The target is an HPt domain-containing protein from Paracoccaceae, or possibly one domain of it. Its site is a helical surface with a run of acidic side chains flanked by hydrophobic patches.

Target sequence: MTMVFEFRPSERIVIDTATLGDLFTRLGDRGAEDFVMETVEAISDTLAEVDGLLRKDRMDEIAPRAQRVSKLSAAIGLTSLARVSRDMGIAARRGDLVAYRAVWERLVRIGDRSLAQVWEVPGLSV

Starting antibody Fv: VH: QVQLVQSGAEVKKPGASVKVSCKASGYTFTINPVNWMRQAPGQGLEWMGWIRIRDGAATYADKFQGRVTFTLDTSISTAYMELSRLRSDDTAVYYCARRFFGFFVPSKDYWGQGTLVTVSS VL: DVVMTQSPLSLPVTLGQPASISCRSSQSLLQLDVLDLLHWYLQKPGQSPQLLIYLASDRASGVPDRFSGSGSGTDFTLKISRVEAEDVGVYYCMQRVQRPFTFGQGTKLEIK

Co-folded model of the target and the binder:
Amino acid sequence: MTMVFEFRPSERIVIDTATLGDLFTRLGDRGAEDFVMETVEAISDTLAEVDGLLRKDRMDEIAPRAQRVSKLSAAIGLTSLARVSRDMGIAARRGDLVAYRAVWERLVRIGDRSLAQVWEVPGLSV
Amino acid sequence: QVQLVQSGAEVKKPGASVKVSCKASGYTFTINPVNWMRQAPGQGLEWMGWIRIRDGAATYADKFQGRVTFTLDTSISTAYMELSRLRSDDTAVYYCARRFFGFFVPSKDYWGQGTLVTVSS
Amino acid sequence: DVVMTQSPLSLPVTLGQPASISCRSSQSLLQLDVLDLLHWYLQKPGQSPQLLIYLASDRASGVPDRFSGSGSGTDFTLKISRVEAEDVGVYYCMQRVQRPFTFGQGTKLEIK
């Protein structure tokens, strides 16, 4: 992922600004910024683990990691990423290889765009 | 391949200023800020603050507010820390650090090699 | 400021034996019931610090599985199941819940 990869296709990535606003209210400006930074890093690391598990056919280990990405994404308002990550977890738990491939491809696109765009939200200093 | 290389050791008198550079090489990305820490001889680590690569916005620990300035020269992938009105208790090794991550690349924290700044009369 | 207290400050260990380092924070590091913003670093002799464990329990890239982190909230533990010679150095916990980000005092691990 690279922040210099500014891309705005017709497909929209929706960020829940109400959730982000709640973070600022509950944690303050500095606290919210720090939480978002740590959460983005955790999402990226977990997705790297999932990619490695996919390459090694470790499907049973993917579902809990997909759920982790879903929970983390929701916590910082990345609604699209949270939904596709939940779908990934469901497909992995079921062993549905066809659905799995399709969901992973979508997750990669949504994840890349979501992590790039979270820094564009007004009010985030990060 | 990612490497942070800092400028060399400095000897300064009380009241002077020092500017430490931190040059990134290898893969450079704009998400994570450049952190600055210091470590006095025989002592633990102390966070001084950070600067965001994206927009150059800096945050300073209150202890250093008013004496430290972080800047960037993105054209050469270099961050700077300038500490003014030096005192003998500013003698320390100064570190820059960044967490590197990319999609499908496990994250890793990268620290510069450290820059010893000695403040003595 | 969040105060981070490590125990012990000096830890001589026989090669091959387990080691355990405690870190306690003056306030909870668990944010929104989602993440413990607690990291562990190792500074080997003559080297810069390196990340070992992030978010209380996740091993950083390249860190052997003999290192593990546990705990939540205010009490955290770093364990080394079998100490090797390369594990010598000073271990620091660090919190990133509240600025300024603060480190524990350090635990110096030595082979006796």

All structures and effects here are computed, and none has been confirmed by experiment. Numbering is sequential along each chain. Binder residues are marked VH or VL, and unmarked residues belong to the target. Each mutant is built on and compared with the current lead, initially the starting Fv.

The first mutant combines VH arginine 54 to asparagine, VH phenylalanine 103 to leucine and VL arginine 99 to tyrosine, and the predicted effect is negative. Originally, VH Arg54 pairs with Glu120, VL Arg99 pairs with Glu33 and Asp34, and VH Phe103 rests against Leu47, Val108 and Gly111. Losing the salt bridges may matter, but the mutant cannot be placed reliably enough to tell.

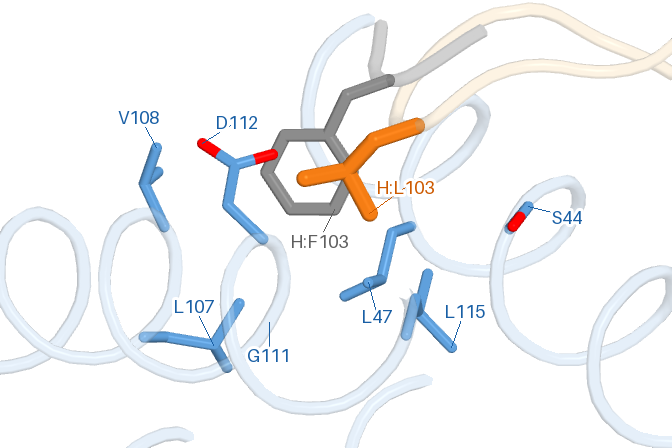
VH phenylalanine 103 to leucine near Leu47, Val108 and Gly111, with the old side chain gray, the new one orange and target residues blue. Each close-up shows one of several predicted models, with close polar atoms joined by dashes; the text goes by what most predictions agree on, which may be fewer bonds.

Changing VH phenylalanine 101 to valine leaves the prediction about level. The ring covers Val40, Glu41 and Ser44, whereas valine only grazes Ser44. VH Ser107 gains packing against Asp45, which may compensate. The phenylalanine stays.

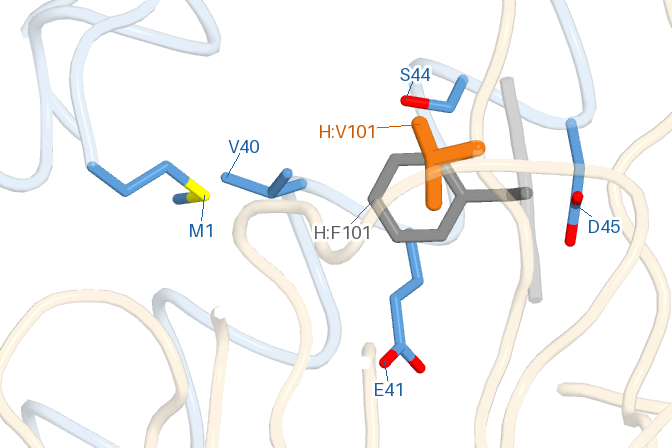
VH phenylalanine 101 to valine beside Val40, Glu41 and Ser44.

VH proline 106 to lysine is expected to help. Lysine keeps proline's contact with Ala48 and adds a salt bridge to Glu49, although VH Asn32 loses its hydrogen bond to Glu41. A long, positive side chain plausibly suits this acidic stretch. This mutant becomes the current lead.

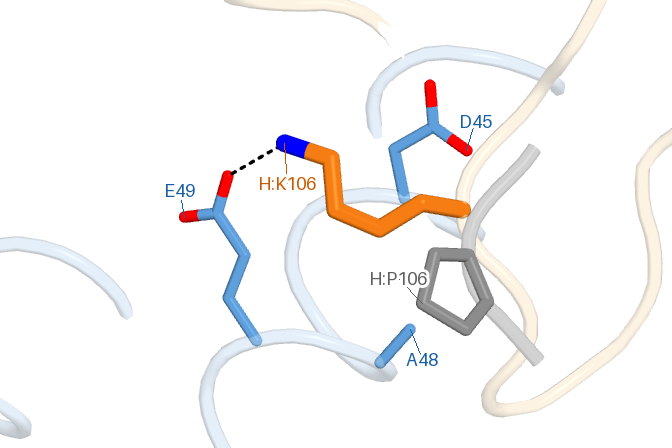
VH proline 106 to lysine with Asp45, Ala48 and Glu49.

Together, VH asparagine 32 to arginine, VH valine 105 to alanine and VL leucine 32 to threonine make no clear predicted difference. VH Arg32 pairs with Glu41, and the VH Ala105 backbone bonds to Ser44. VL Thr32 hydrogen-bonds to Arg26 but gives up leucine's contact with Leu23. Gains and losses may cancel, and none of the replacements is kept.

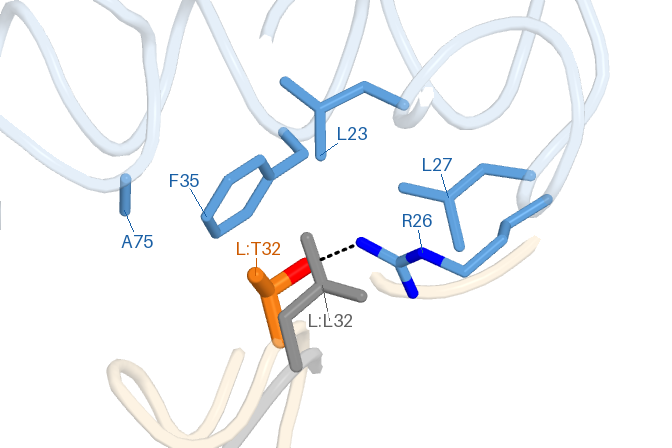
VL leucine 32 to threonine among Leu23, Arg26 and Phe35.

Pairing VH lysine 106 to asparagine with VL arginine 99 to threonine brings a large predicted loss. The old side chains form salt bridges to Glu49 and to Glu33 and Asp34, respectively, which neutral residues cannot do. Lost charge pairing is a likely cause, but no dependable structure emerges and neither replacement is isolated.

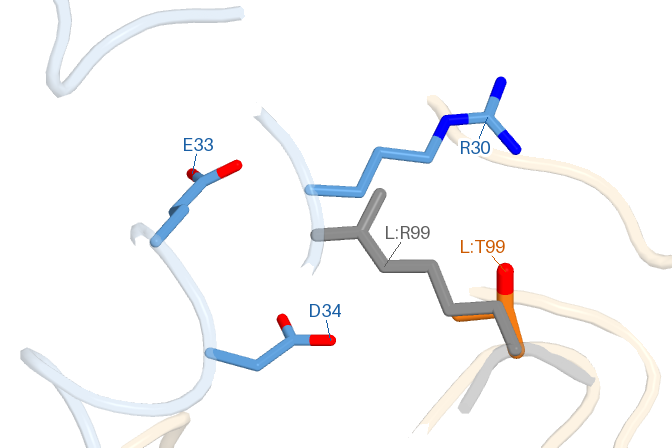
VL arginine 99 to threonine, laid onto the earlier design's pose, near Arg30, Glu33 and Asp34.

VL leucine 37 to lysine comes out behind in the prediction. Lysine keeps the contact with Glu38 and adds a salt bridge to it, yet VL Leu32 slips off Leu23 and Arg26, and VL Asp58 approaches the like-charged Glu49. Glu38 already has a basic partner in VL Arg96, so another may add too little to offset these shifts.

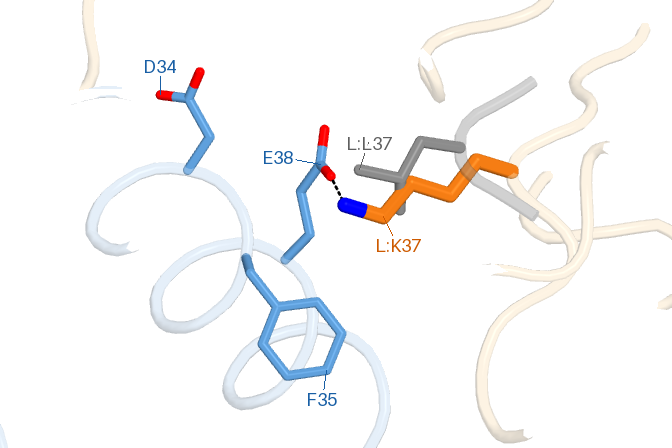
VL leucine 37 to lysine beside Asp34, Phe35 and Glu38.

VH phenylalanine 103 to proline with VL phenylalanine 101 to tyrosine gives a predicted gain. Proline retains Asp112 and Leu115 while releasing Gly111, and neighbouring VH Phe104 picks up Leu107. Tyrosine preserves the ring's packing against Asp34 and adds a hydrogen bond, as suits a hydroxyl beside a carboxylate. Either replacement could be responsible, and both enter the current lead.

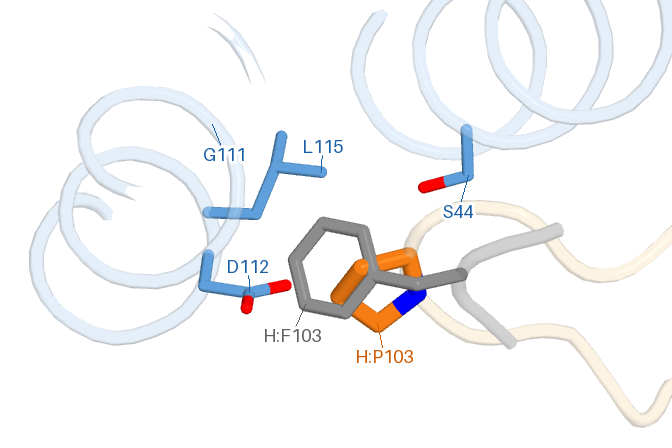
VH phenylalanine 103 to proline near Gly111, Asp112 and Leu115.

For VH isoleucine 53 to proline, VH alanine 58 to threonine and VL arginine 96 to lysine, the predicted effect is positive. Neither VH position holds a lasting contact before or after, and lysine engages Glu38 as arginine does. Elsewhere, VH Ile31 gains Trp119 and VL Leu55 loses Glu38. The contacts do not clearly explain the result, but all three replacements carry forward.

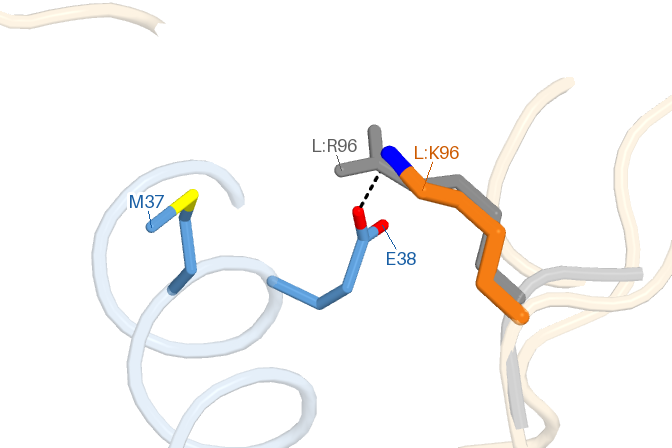
VL arginine 96 to lysine with Met37 and Glu38.

Combining VH phenylalanine 104 to tyrosine and VH valine 105 to leucine is expected to hurt. Tyrosine bonds to the Val108 backbone but loses Leu107, and VH Pro103 leaves Leu115. VH Leu105 remains as peripheral as the valine. The hydroxyl may fit this hydrophobic patch poorly, though the leucine could also disturb the loop.

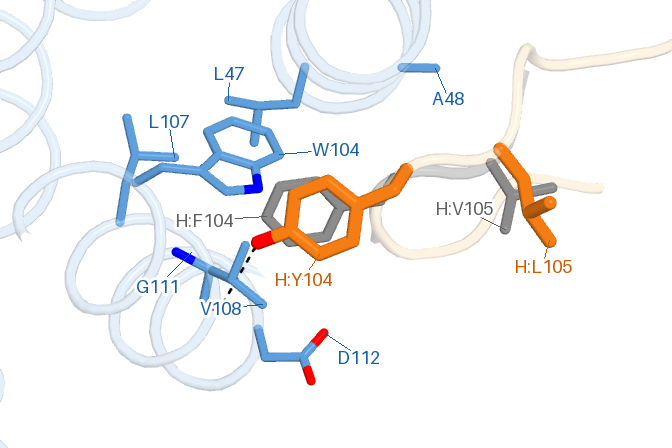
VH phenylalanine 104 to tyrosine and VH valine 105 to leucine near Leu47, Trp104, Leu107 and Val108.

A mutant with VH arginine 54 to glycine, VL leucine 35 to arginine and VL tyrosine 101 to asparagine falls far behind in the prediction. In the current lead, VH Arg54 bonds to the Trp119 backbone, VL Tyr101 bonds to Asp34, and VL Leu35 nestles among Phe35, Thr39 and Leu72. Putting a charge in that largely nonpolar spot may be costly, but without a trustworthy model the cause stays open.

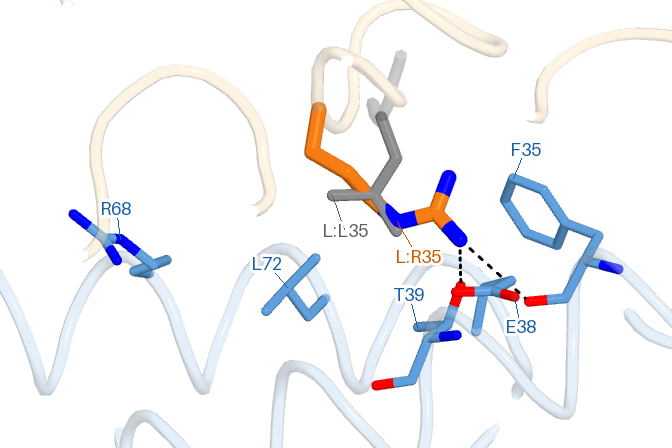
VL leucine 35 to arginine among Phe35, Thr39 and Leu72.

VH aspartate 109 to glutamate is neutral in the prediction. Neither acid makes sustained contact with the target, so the extra length probably matters little. Aspartate remains.

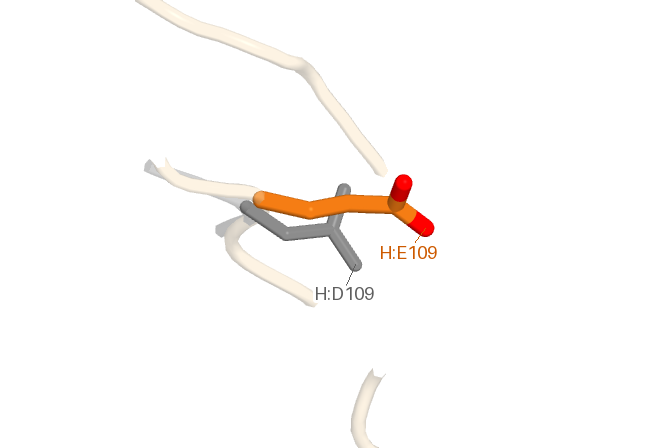
VH aspartate 109 to glutamate, with no target residue close enough to draw.

VH phenylalanine 101 to leucine, VH proline 103 to phenylalanine and VH lysine 106 to proline add up to a predicted loss. Leucine keeps Glu41 but drops Val40 and Ser44, while the restored VH Phe103 adds Gly111 and Asp112. VH Pro106 forfeits the Glu49 salt bridge, a reasonable suspect because the opposite replacement is favorable on its own.

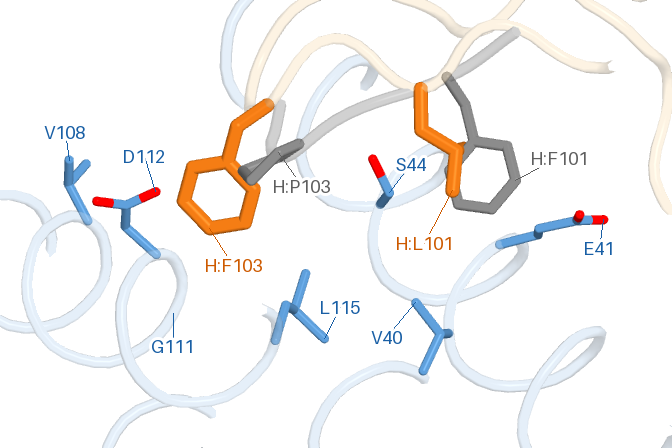
VH proline 103 to phenylalanine and VH phenylalanine 101 to leucine with Val40, Glu41, Asp112 and Leu115.

With VL leucine 32 to arginine, the prediction is essentially unchanged. Arginine still lies against Leu23, Leu27 and Phe35 and reaches Asp22 for a salt bridge, but it also sits near the positive Arg26. Attraction and repulsion may balance, and leucine is retained.

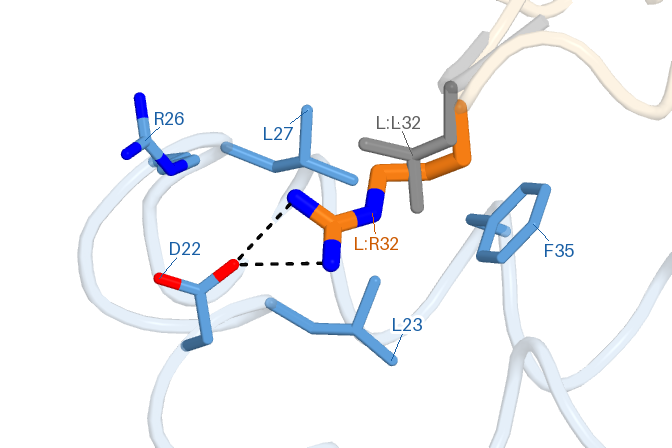
VL leucine 32 to arginine near Asp22, Leu23, Arg26 and Phe35.

VL glutamine 31 to leucine, VL leucine 32 to isoleucine and VL lysine 96 to arginine are together expected to hurt. VL Leu31 adds Leu27, VL Ile32 loses Arg26, and VL Arg96 pairs with Glu41 as well as Glu38. Since contacts are mostly gained, they offer little explanation.

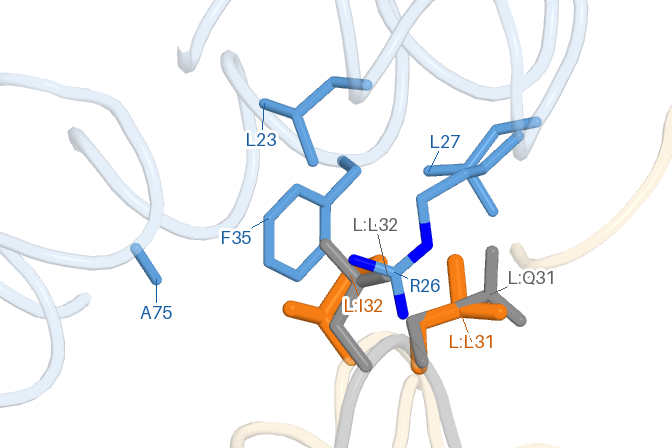
VL leucine 32 to isoleucine and VL glutamine 31 to leucine beside Leu23, Arg26, Leu27 and Phe35.

VH arginine 54 to lysine, VH phenylalanine 104 to methionine and VL tyrosine 101 to histidine have a negative predicted effect. Lysine keeps the Trp119 backbone bond and gains a salt bridge to Glu120. However, methionine loses Leu107, and histidine bonds to Asp34 without tyrosine's packing. The reduced packing may outweigh the new charge pair.

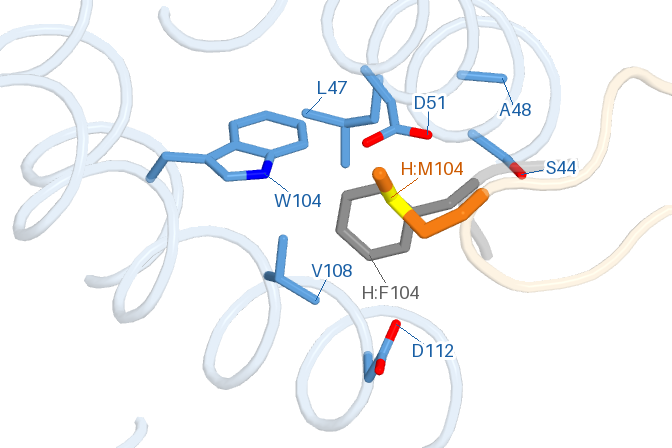
VH phenylalanine 104 to methionine among Leu47, Trp104 and Val108.

Changing VH glycine 102 to arginine yields neither a clear gain nor a loss in the prediction. Glycine only brushes Ser44, and arginine bonds to it through the backbone, leaving the new charge without a target partner. Glycine stays.

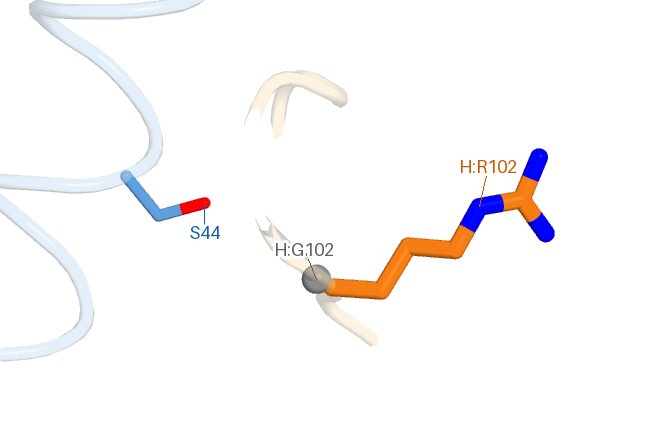
VH glycine 102 to arginine beside Ser44.

VH arginine 52 to asparagine, VH lysine 106 to arginine and VH serine 107 to asparagine come out about even with the current lead in the prediction. VH Asn52 gives up the Glu33 salt bridge, VH Arg106 pairs with Asp45 instead of Glu49, and VH Asn107 still bonds to Glu41 and Asp45. Broader packing by the new arginine may offset the lost bridge. These replacements are not adopted.

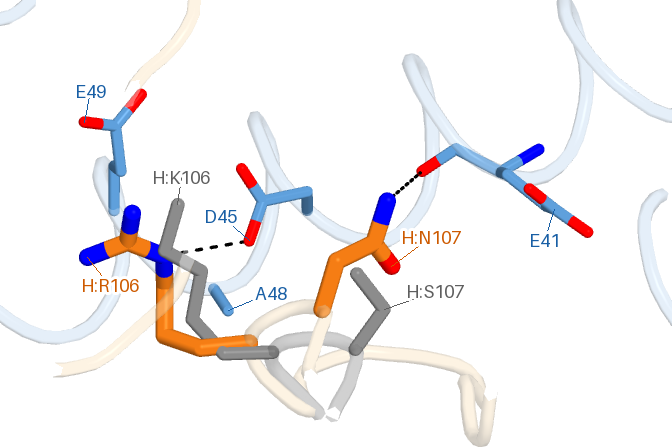
VH lysine 106 to arginine and VH serine 107 to asparagine with Glu41, Asp45 and Glu49.

The best design overall is the eighth mutant, which differs from the start by VH Pro53, VH Thr58, VH Pro103, VH Lys106, VL Lys96 and VL Tyr101. It comes out far ahead of the starting Fv in the prediction, and its interface is modelled with moderate confidence.

Final sequences: VH: QVQLVQSGAEVKKPGASVKVSCKASGYTFTINPVNWMRQAPGQGLEWMGWIRPRDGATTYADKFQGRVTFTLDTSISTAYMELSRLRSDDTAVYYCARRFFGPFVKSKDYWGQGTLVTVSS VL: DVVMTQSPLSLPVTLGQPASISCRSSQSLLQLDVLDLLHWYLQKPGQSPQLLIYLASDRASGVPDRFSGSGSGTDFTLKISRVEAEDVGVYYCMQKVQRPYTFGQGTKLEIK

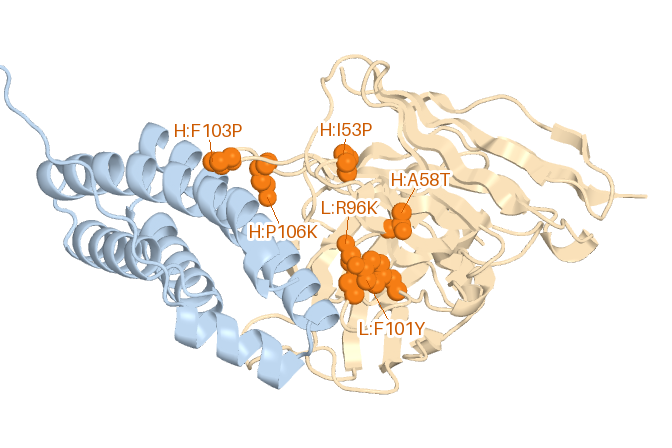
The whole final complex, with the target pale blue, the binder pale orange and side chains that differ from the start as orange spheres.

The predictions favor a binder that spaces positive charges along the target's acidic run: VL Arg99 at Glu33 and Asp34, VL Lys96 at Glu38, VH Arg99 at Glu41, and a basic residue at VH 106 near Asp45 and Glu49. Of these, only VH Lys106 is supported by an isolated replacement. Hydrogen bonds from VL Tyr101 to Asp34, VL His39 to Glu38, and VL Tyr54 and VH Ser107 to Asp45 complete this polar band.

On the flanks, the favored designs keep VH Phe104 against Leu47, Trp104, Leu107 and Val108, with VH Pro103 alongside, and VL Leu35 against Phe35 and Leu72, though this evidence comes from combined replacements. There is more freedom at VH 101, VH 102, VH 109 and VL 32, each of which tolerates a single replacement. The predictions argue against crowding Glu38 with a lysine at VL 37 and, more tentatively, against neutralizing VL Arg99, charging VL 35, or replacing VH Phe104 or VL Tyr101. An added salt bridge is not enough by itself, and it looks most promising where it reaches an unpaired acid and preserves the surrounding packing.